Our target is an SIS domain-containing protein from the Terrabacteria group, possibly just one domain of it. The site we are looking at combines a largely nonpolar helical surface with neighbouring strands and loops, and it includes a few charged side chains.

Here is the target: MAAGLALVAAYRAGGKLLIFGNGGSAADSQHIAAEFVGRFYLERRALPAMALNVNSSAVTAIGNDLGFDVVFARQLEAFGRVGDVAMGLSTSGDSANVVAGLRRARESGLVTVALVGASGGRMAAYADHLVTIPSTDTPRIQETHILLGHIWSEMVEVALFGTPTW

And here is our starting binder, a nanobody: QVQLVESGGGLVQAGGSLRLSCTASGYSVSIATNAWYRQAPGKERELVAAILTTGRPLYADSVKGRFTISRDNTKNTVSLQMDSLKPEDTAVYYCNAVADLDGTLIVSDFWGQGTQVTVSS

A model of the two together, with the target as the first chain:
Amino acid sequence: MAAGLALVAAYRAGGKLLIFGNGGSAADSQHIAAEFVGRFYLERRALPAMALNVNSSAVTAIGNDLGFDVVFARQLEAFGRVGDVAMGLSTSGDSANVVAGLRRARESGLVTVALVGASGGRMAAYADHLVTIPSTDTPRIQETHILLGHIWSEMVEVALFGTPTW
Amino acid sequence: QVQLVESGGGLVQAGGSLRLSCTASGYSVSIATNAWYRQAPGKERELVAAILTTGRPLYADSVKGRFTISRDNTKNTVSLQMDSLKPEDTAVYYCNAVADLDGTLIVSDFWGQGTQVTVSS
Repeated sequence: MAAGLALVAAYRAGGKLLIFGNGGSAADSQHIAAEFVGRFYLERRALPAMALNVNSSAVTAIGNDLGFDVVFARQLEAFGRVGDVAMGLSTSGDSANVVAGLRRARESGLVTVALVGASGGRMAAYADHLVTIPSTDTPRIQETHILLGHIWSEMVEVALFGTPTW
Repeated sequence: QVQLVESGGGLVQAGGSLRLSCTASGYSVSIATNAWYRQAPGKERELVAAILTTGRPLYADSVKGRFTISRDNTKNTVSLQMDSLKPEDTAVYYCNAVADLDGTLIVSDFWGQGTQVTVSS
């Protein structure tokens, strides 16, 4: 709930979503970003969201020249603005490049959201909103993460573009 | 019925201070992201400061170090202390809240009517 509120507030303020993770969580990052840039249920204007794994040139250049631990942090430095949402996904809560991304985002005044499994791990220290899933089974955690991404896509669309309440 | 009522605006000399207050009714400020926006004539409404449900404040670069947002859960108010005011701070200031009031997935967005702040040189 609080993570969905953070997304609505960011979009109201003219901000954007920067979302990132590794492996299956990178795929989830792209999927969730697409729901905002494209659409979910409603016909509406595009909402700015970017998954930080998708520019393979940037990922490989940063990884080669600066180290893979900072692959997301470096992009958050370049693209993040005060009031944007940084959303990091890690089933363990301990993925070093996700931890570094959230830390950098928090230092830069972004609102931080962490999607994890049963433990917040090291990501908890840098999350304004920690979203835990009561499981240690990676596929179940990732399925739940994408479920939440869809819920938040719906919440944001309704809040920004939905019909008036009666 | 949710209402947000701003107070504390007025005319002040450059370098002076004002404290804006937003009194909320119909919801608890503790469950919302609360914010102050401002709009000068002919300009777009811009975020000035926000306070997250966790209590963490965020500030626009133009006001960082000069403005302080705070929340009083007992009085159900959100305040903006504005110090070292400059003529470019002249605007109508709006209180805003984003909250899920009844535990549904429907998020509501609420605005006050605004209070004028005028900073003379």

Numbering runs sequentially along each chain, without an antibody scheme. Every structure and every change in binding you will see is computed, not measured. We compare each mutant with the best design so far, which I call the parent.

## Mutant 1: D109E

We begin in the binder's CDR3 loop with D109E. The starting design has no reliable placement on the target, so we cannot say what the aspartate touches. The D109E variant is predicted to bind more tightly than its parent. The glutamate lies against target R12 and forms a salt bridge with it, so the extra methylene probably brings the same negative charge within reach. We keep it.

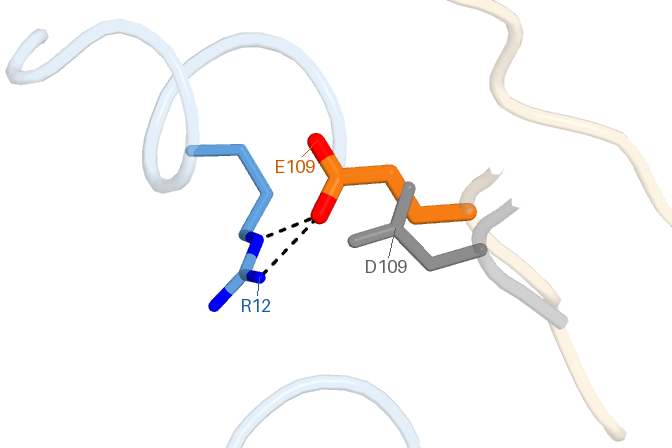
D109E beside target R12, with the old side chain in gray, the new one in orange and the target in blue. These views use one predicted model apiece and draw its polar contacts as dashes; some don't hold up in repeat predictions, and the text doesn't count them.

## Mutant 2: V98I

V98I enlarges a CDR3 valine that rests on the target's helical L5, V8 and A9. Here is the call: predicted binding is up. The isoleucine meets target V8, A9 and R12, while binder V107 gains contact with target A159. A small resettling of the loop may be what helps in this parent. The edit stays.

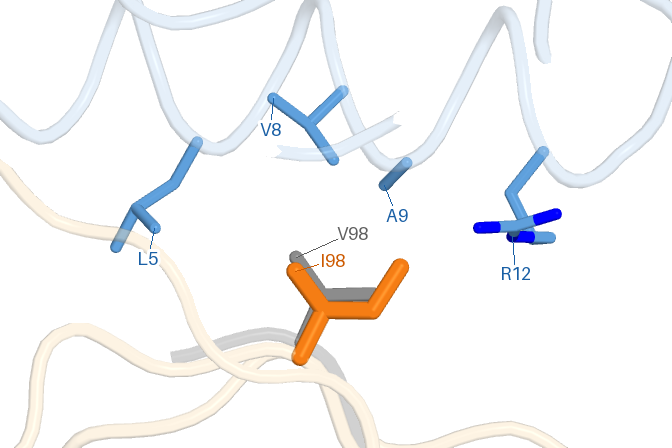
V98I with target L5, V8, A9 and R12.

## Mutant 3: L58Y and E109D

L58Y replaces a CDR2 leucine touching target G109, and E109D shortens the side chain paired with target R12. Once both are introduced, the nanobody becomes a far weaker binder in the prediction, with no dependable placement. Undoing the useful glutamate is a plausible cause, but the bulky tyrosine could also contribute. We keep neither.

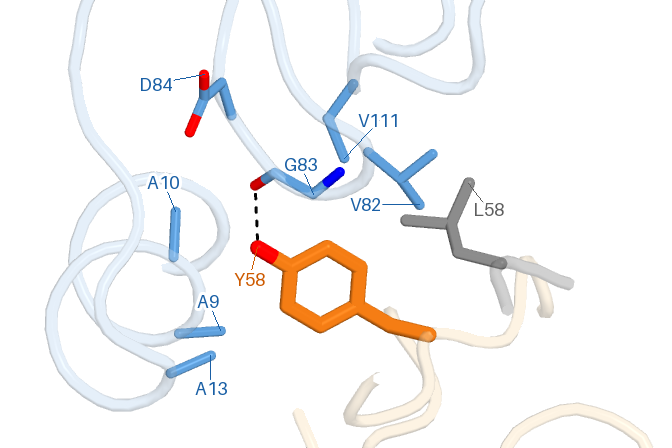
L58Y with target A9, A10, A13, V82, G83, D84 and V111.

## Mutant 4: D100S

D100S removes a charge from CDR3, where the aspartate leans on target L5. This variant is expected to bind about as tightly as the parent. Serine only grazes L5, which suggests that the aspartate's contact is worth little. The parent stays as it is.

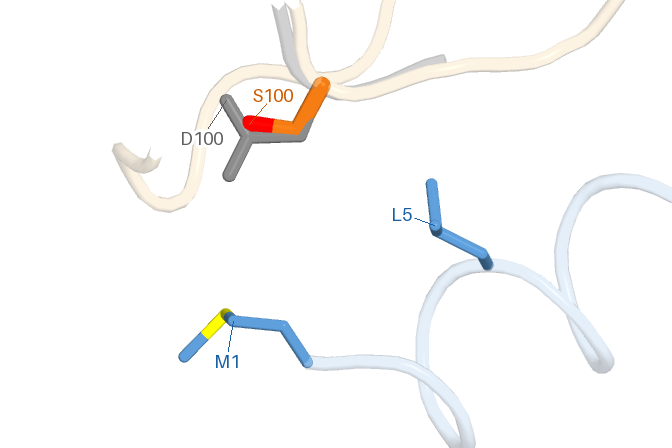
D100S with target M1 and L5.

## Mutant 5: D100Y and E109P

Now D100Y puts a ring at that position beside target L5, while E109P replaces the partner of target R12. The computed call is that binding is sharply down, and no trustworthy complex emerges. Proline cannot make the salt bridge and restricts the backbone, though we cannot separate its effect from the tyrosine's. Both edits are dropped.

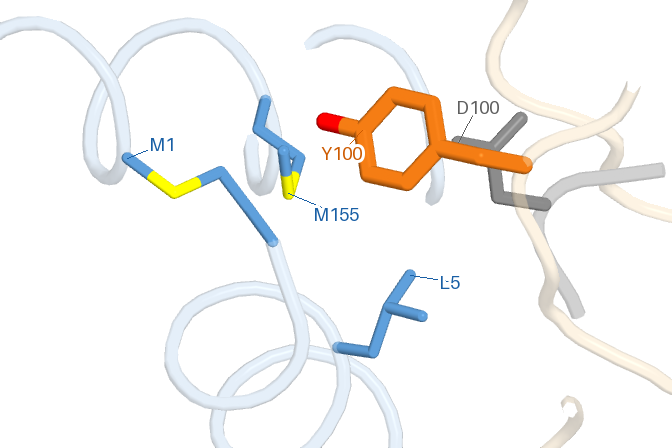
D100Y with target M1, L5 and M155.

## Mutant 6: L52H

Over in CDR2, L52H changes a leucine that sits against target V111 and D128. With histidine in place, the modelled binding becomes far weaker. The binder's position is now uncertain, so we have no new contacts to read. A flat, polar ring may be a poor substitute for leucine beside the nonpolar V111. We stay with leucine.

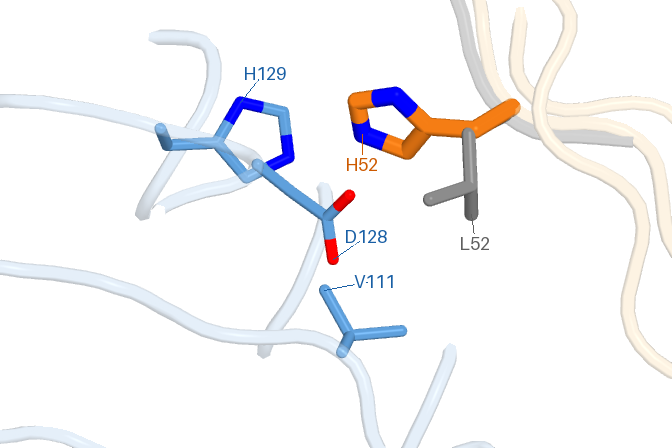
L52H laid onto the parent's pose, with target V111, D128 and H129.

## Mutant 7: L52P

L52P replaces the same leucine, the one touching target V111 and D128. This variant is predicted to bind far less tightly than the parent, again without a clear placement. Proline is nonpolar, but it has less reach and may distort the loop. Together with histidine, it suggests that this spot needs leucine's shape as well as its greasiness. L52 remains.

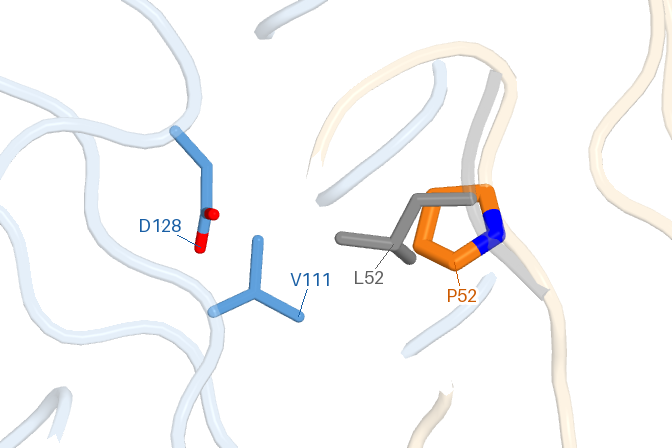
L52P laid onto the parent's pose, with target V111 and D128.

## Mutant 8: T33I

T33I takes us to CDR1, where the threonine contacts target A9. The call for this edit is that predicted binding is up. Isoleucine holds on to A9 and also reaches target L5. It branches close to the backbone just as threonine does, but trades the hydroxyl for more hydrocarbon, which likely suits this nonpolar helix face. This is our new parent.

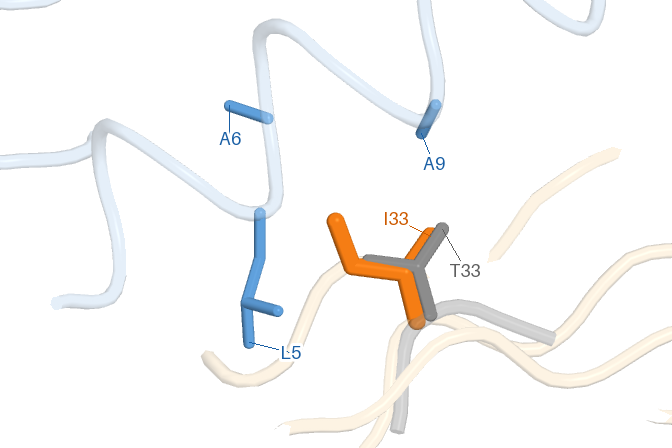
T33I with target L5, A6 and A9.

## Mutant 9: R56P

R56P alters a CDR2 arginine that forms a salt bridge with target D128 and a hydrogen bond to the backbone of target L110. It also lies against target R106, despite their shared positive charge. Once proline is introduced, we get a far weaker predicted binder that cannot be placed with confidence. Proline offers neither a charge nor a hydrogen bond donor, which may explain the loss. We discard it.

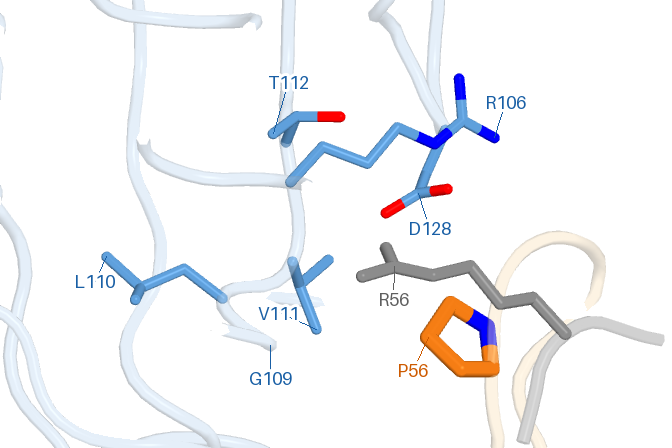
R56P with target R106, G109, L110, V111, T112 and D128.

## Mutant 10: R56K

R56K keeps the positive charge where arginine meets target R106, L110 and D128. The lysine variant is computed to bind far less tightly than the parent.

Lysine preserves the salt bridge and the backbone hydrogen bond, and it touches target V111, but it no longer rests on R106. Other contacts shift too. Binder Y37 stops pressing on target A13 and hydrogen bonds to target R12, which binder L47 now touches as well. Binder L52 trades target D128 for A6, and binder L58 leaves target G109. So charge alone seems insufficient, and arginine's broad, flat tip may help seat the whole interface. We keep the arginine.

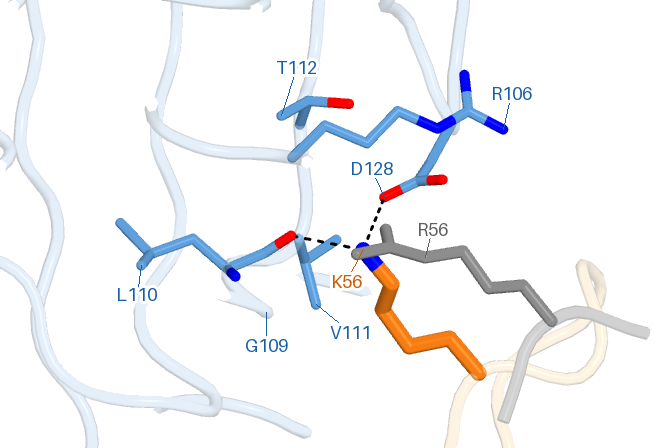
R56K with target R106, G109, L110, V111, T112 and D128.

## Mutant 11: R56D and D100F

R56D reverses the charge facing target D128, and D100F replaces an aspartate that in this parent touches target M1. Here the prediction is that binding is steeply down, with no credible bound arrangement. Repulsion from D128 and the loss of arginine's contacts are likely reasons, although the phenylalanine may share the blame. Neither edit goes forward.

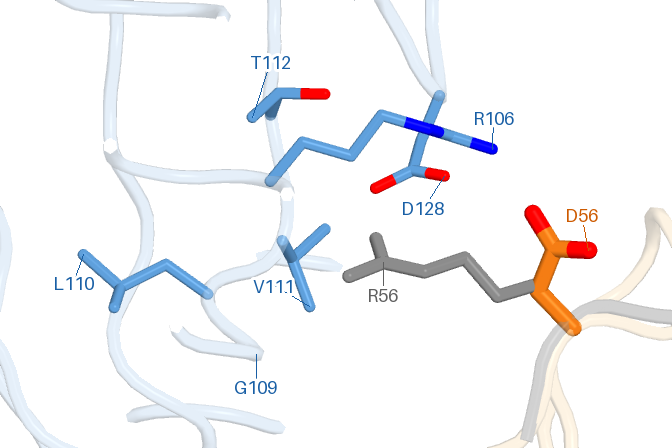
R56D laid onto the parent's pose, with target R106, G109, L110, V111, T112 and D128.

## Mutant 12: I33L

I33L moves the branch point of the CDR1 side chain that covers target L5 and A9. Once leucine goes in, the nanobody is expected to be a weaker binder. Like the original threonine, leucine contacts A9 but misses L5. Since leucine and isoleucine are the same size, shape is probably the difference. Isoleucine stays.

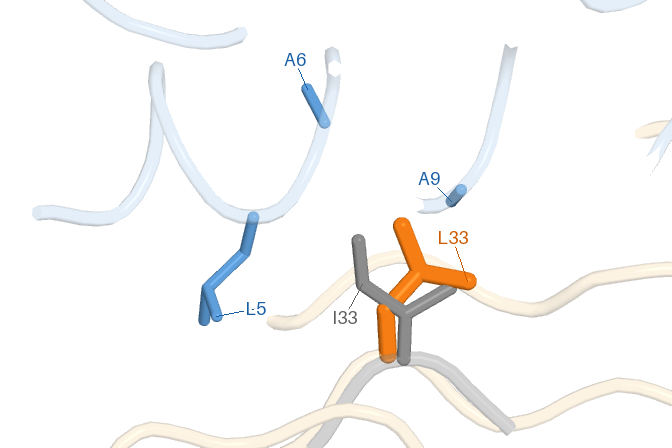
I33L with target L5, A6 and A9.

## Mutant 13: T53Q and D100S

T53Q lengthens a CDR2 residue that just brushes target H129, and D100S shortens the one resting on target M1. This variant is predicted to bind more tightly than the parent. The glutamine skims target A2, L5 and H129, the serine skims target M1 and L5, and binder L105 picks up target I151. These mostly faint contacts do not clearly explain the gain. D100S alone makes little difference in an earlier parent, which hints at the glutamine or the combination. We carry both forward.

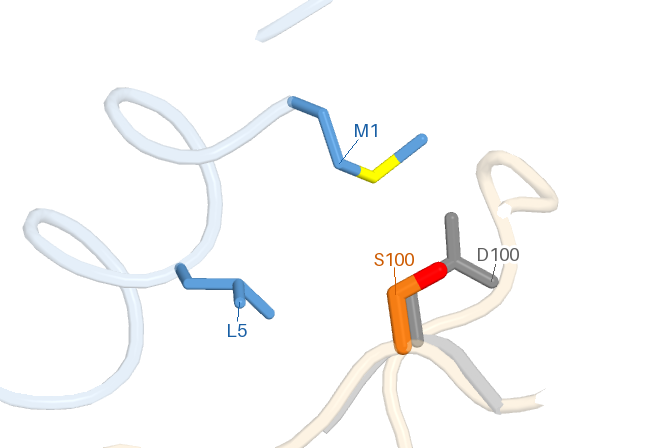
D100S with target M1 and L5.

## Mutant 14: S28T, T54N, Y59I and I98V

S28T changes a CDR1 residue with no lasting target contact. In CDR2, T54N and Y59I change residues that lightly touch target D128 and V82, respectively. I98V restores valine where isoleucine sits on target V8 and A9. The call for this set is that computed binding is up.

N54 now hydrogen bonds to target D128, V98 spans target L5, V8 and A9, and binder I33 adds target A6. T28 still makes no steady contact, and I59 only grazes V82. The hydrogen bond is an attractive explanation, but no edit is isolated, so we also cannot say that valine now beats isoleucine at 98. All four are kept.

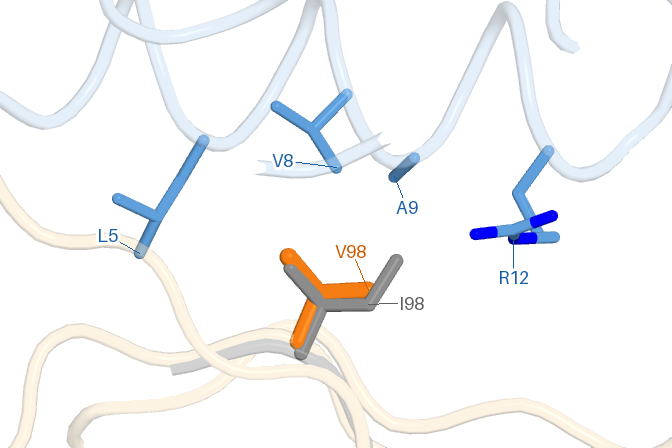
I98V with target L5, V8, A9 and R12.

## Mutant 15: I31T and L58I

I31T changes a CDR1 residue in glancing contact with target L5, and L58I reshapes the CDR2 leucine on target G109. With both introduced, the nanobody becomes a tighter binder in the model. T31 still only brushes L5, while I58 settles against target V111 instead of G109. Binder E109 gains target V8, and binder L105 loses target I151 and M155. Valine may offer a better nonpolar partner than glycine, though either edit could be responsible. We keep both.

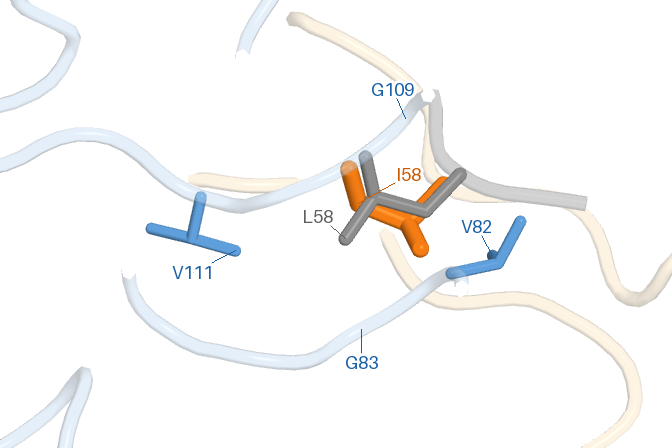
L58I with target V82, G83, G109 and V111.

That mutant is our best design overall. It is predicted to bind far better than the start, and its interface is modelled with confidence. It carries S28T, I31T, T33I, T53Q, T54N, L58I, Y59I, D100S and D109E, with position 98 back at valine.

Here is its sequence: QVQLVESGGGLVQAGGSLRLSCTASGYTVSTAINAWYRQAPGKERELVAAILQNGRPIIADSVKGRFTISRDNTKNTVSLQMDSLKPEDTAVYYCNAVASLDGTLIVSEFWGQGTQVTVSS

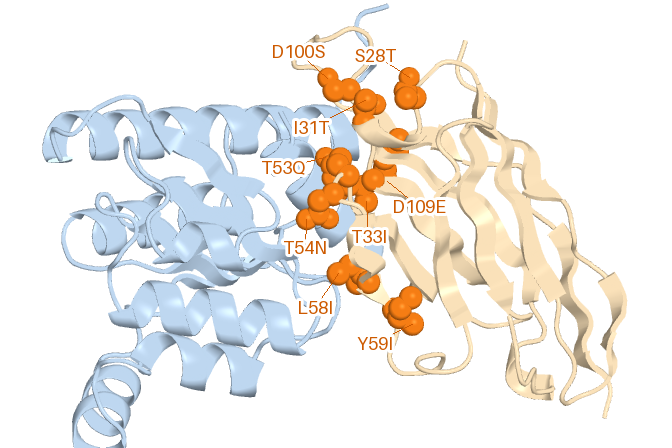
The whole final complex, with the target in pale blue, the binder in pale orange and the side chains that differ from the start as orange spheres.

So what does this target want from a binder? Over its helical L5, A6, V8 and A9, the predictions favor branched nonpolar side chains: isoleucine at binder position 33 and valine or isoleucine at 98, supported by V107. They favor glutamate at 109 to pair with target R12. The binder's framework contributes too, with W111 on target R12 and Y37 and L47 on target A13, where Y37 also hydrogen bonds to the backbone. No edit tests V107 or these framework residues.

Around target V111 and D128, the predictions favor leucine at binder position 52 and arginine at 56. Asparagine at 54 and isoleucine at 58 also fit, though their support comes from combined edits. The predictions argue against histidine or proline at 52, leucine at 33, and replacing R56, even with lysine. Shortening E109 or removing its charge also looks unfavorable. Against this target, even a swap that keeps the charge or the size can change predicted binding, so pay attention to reach and shape.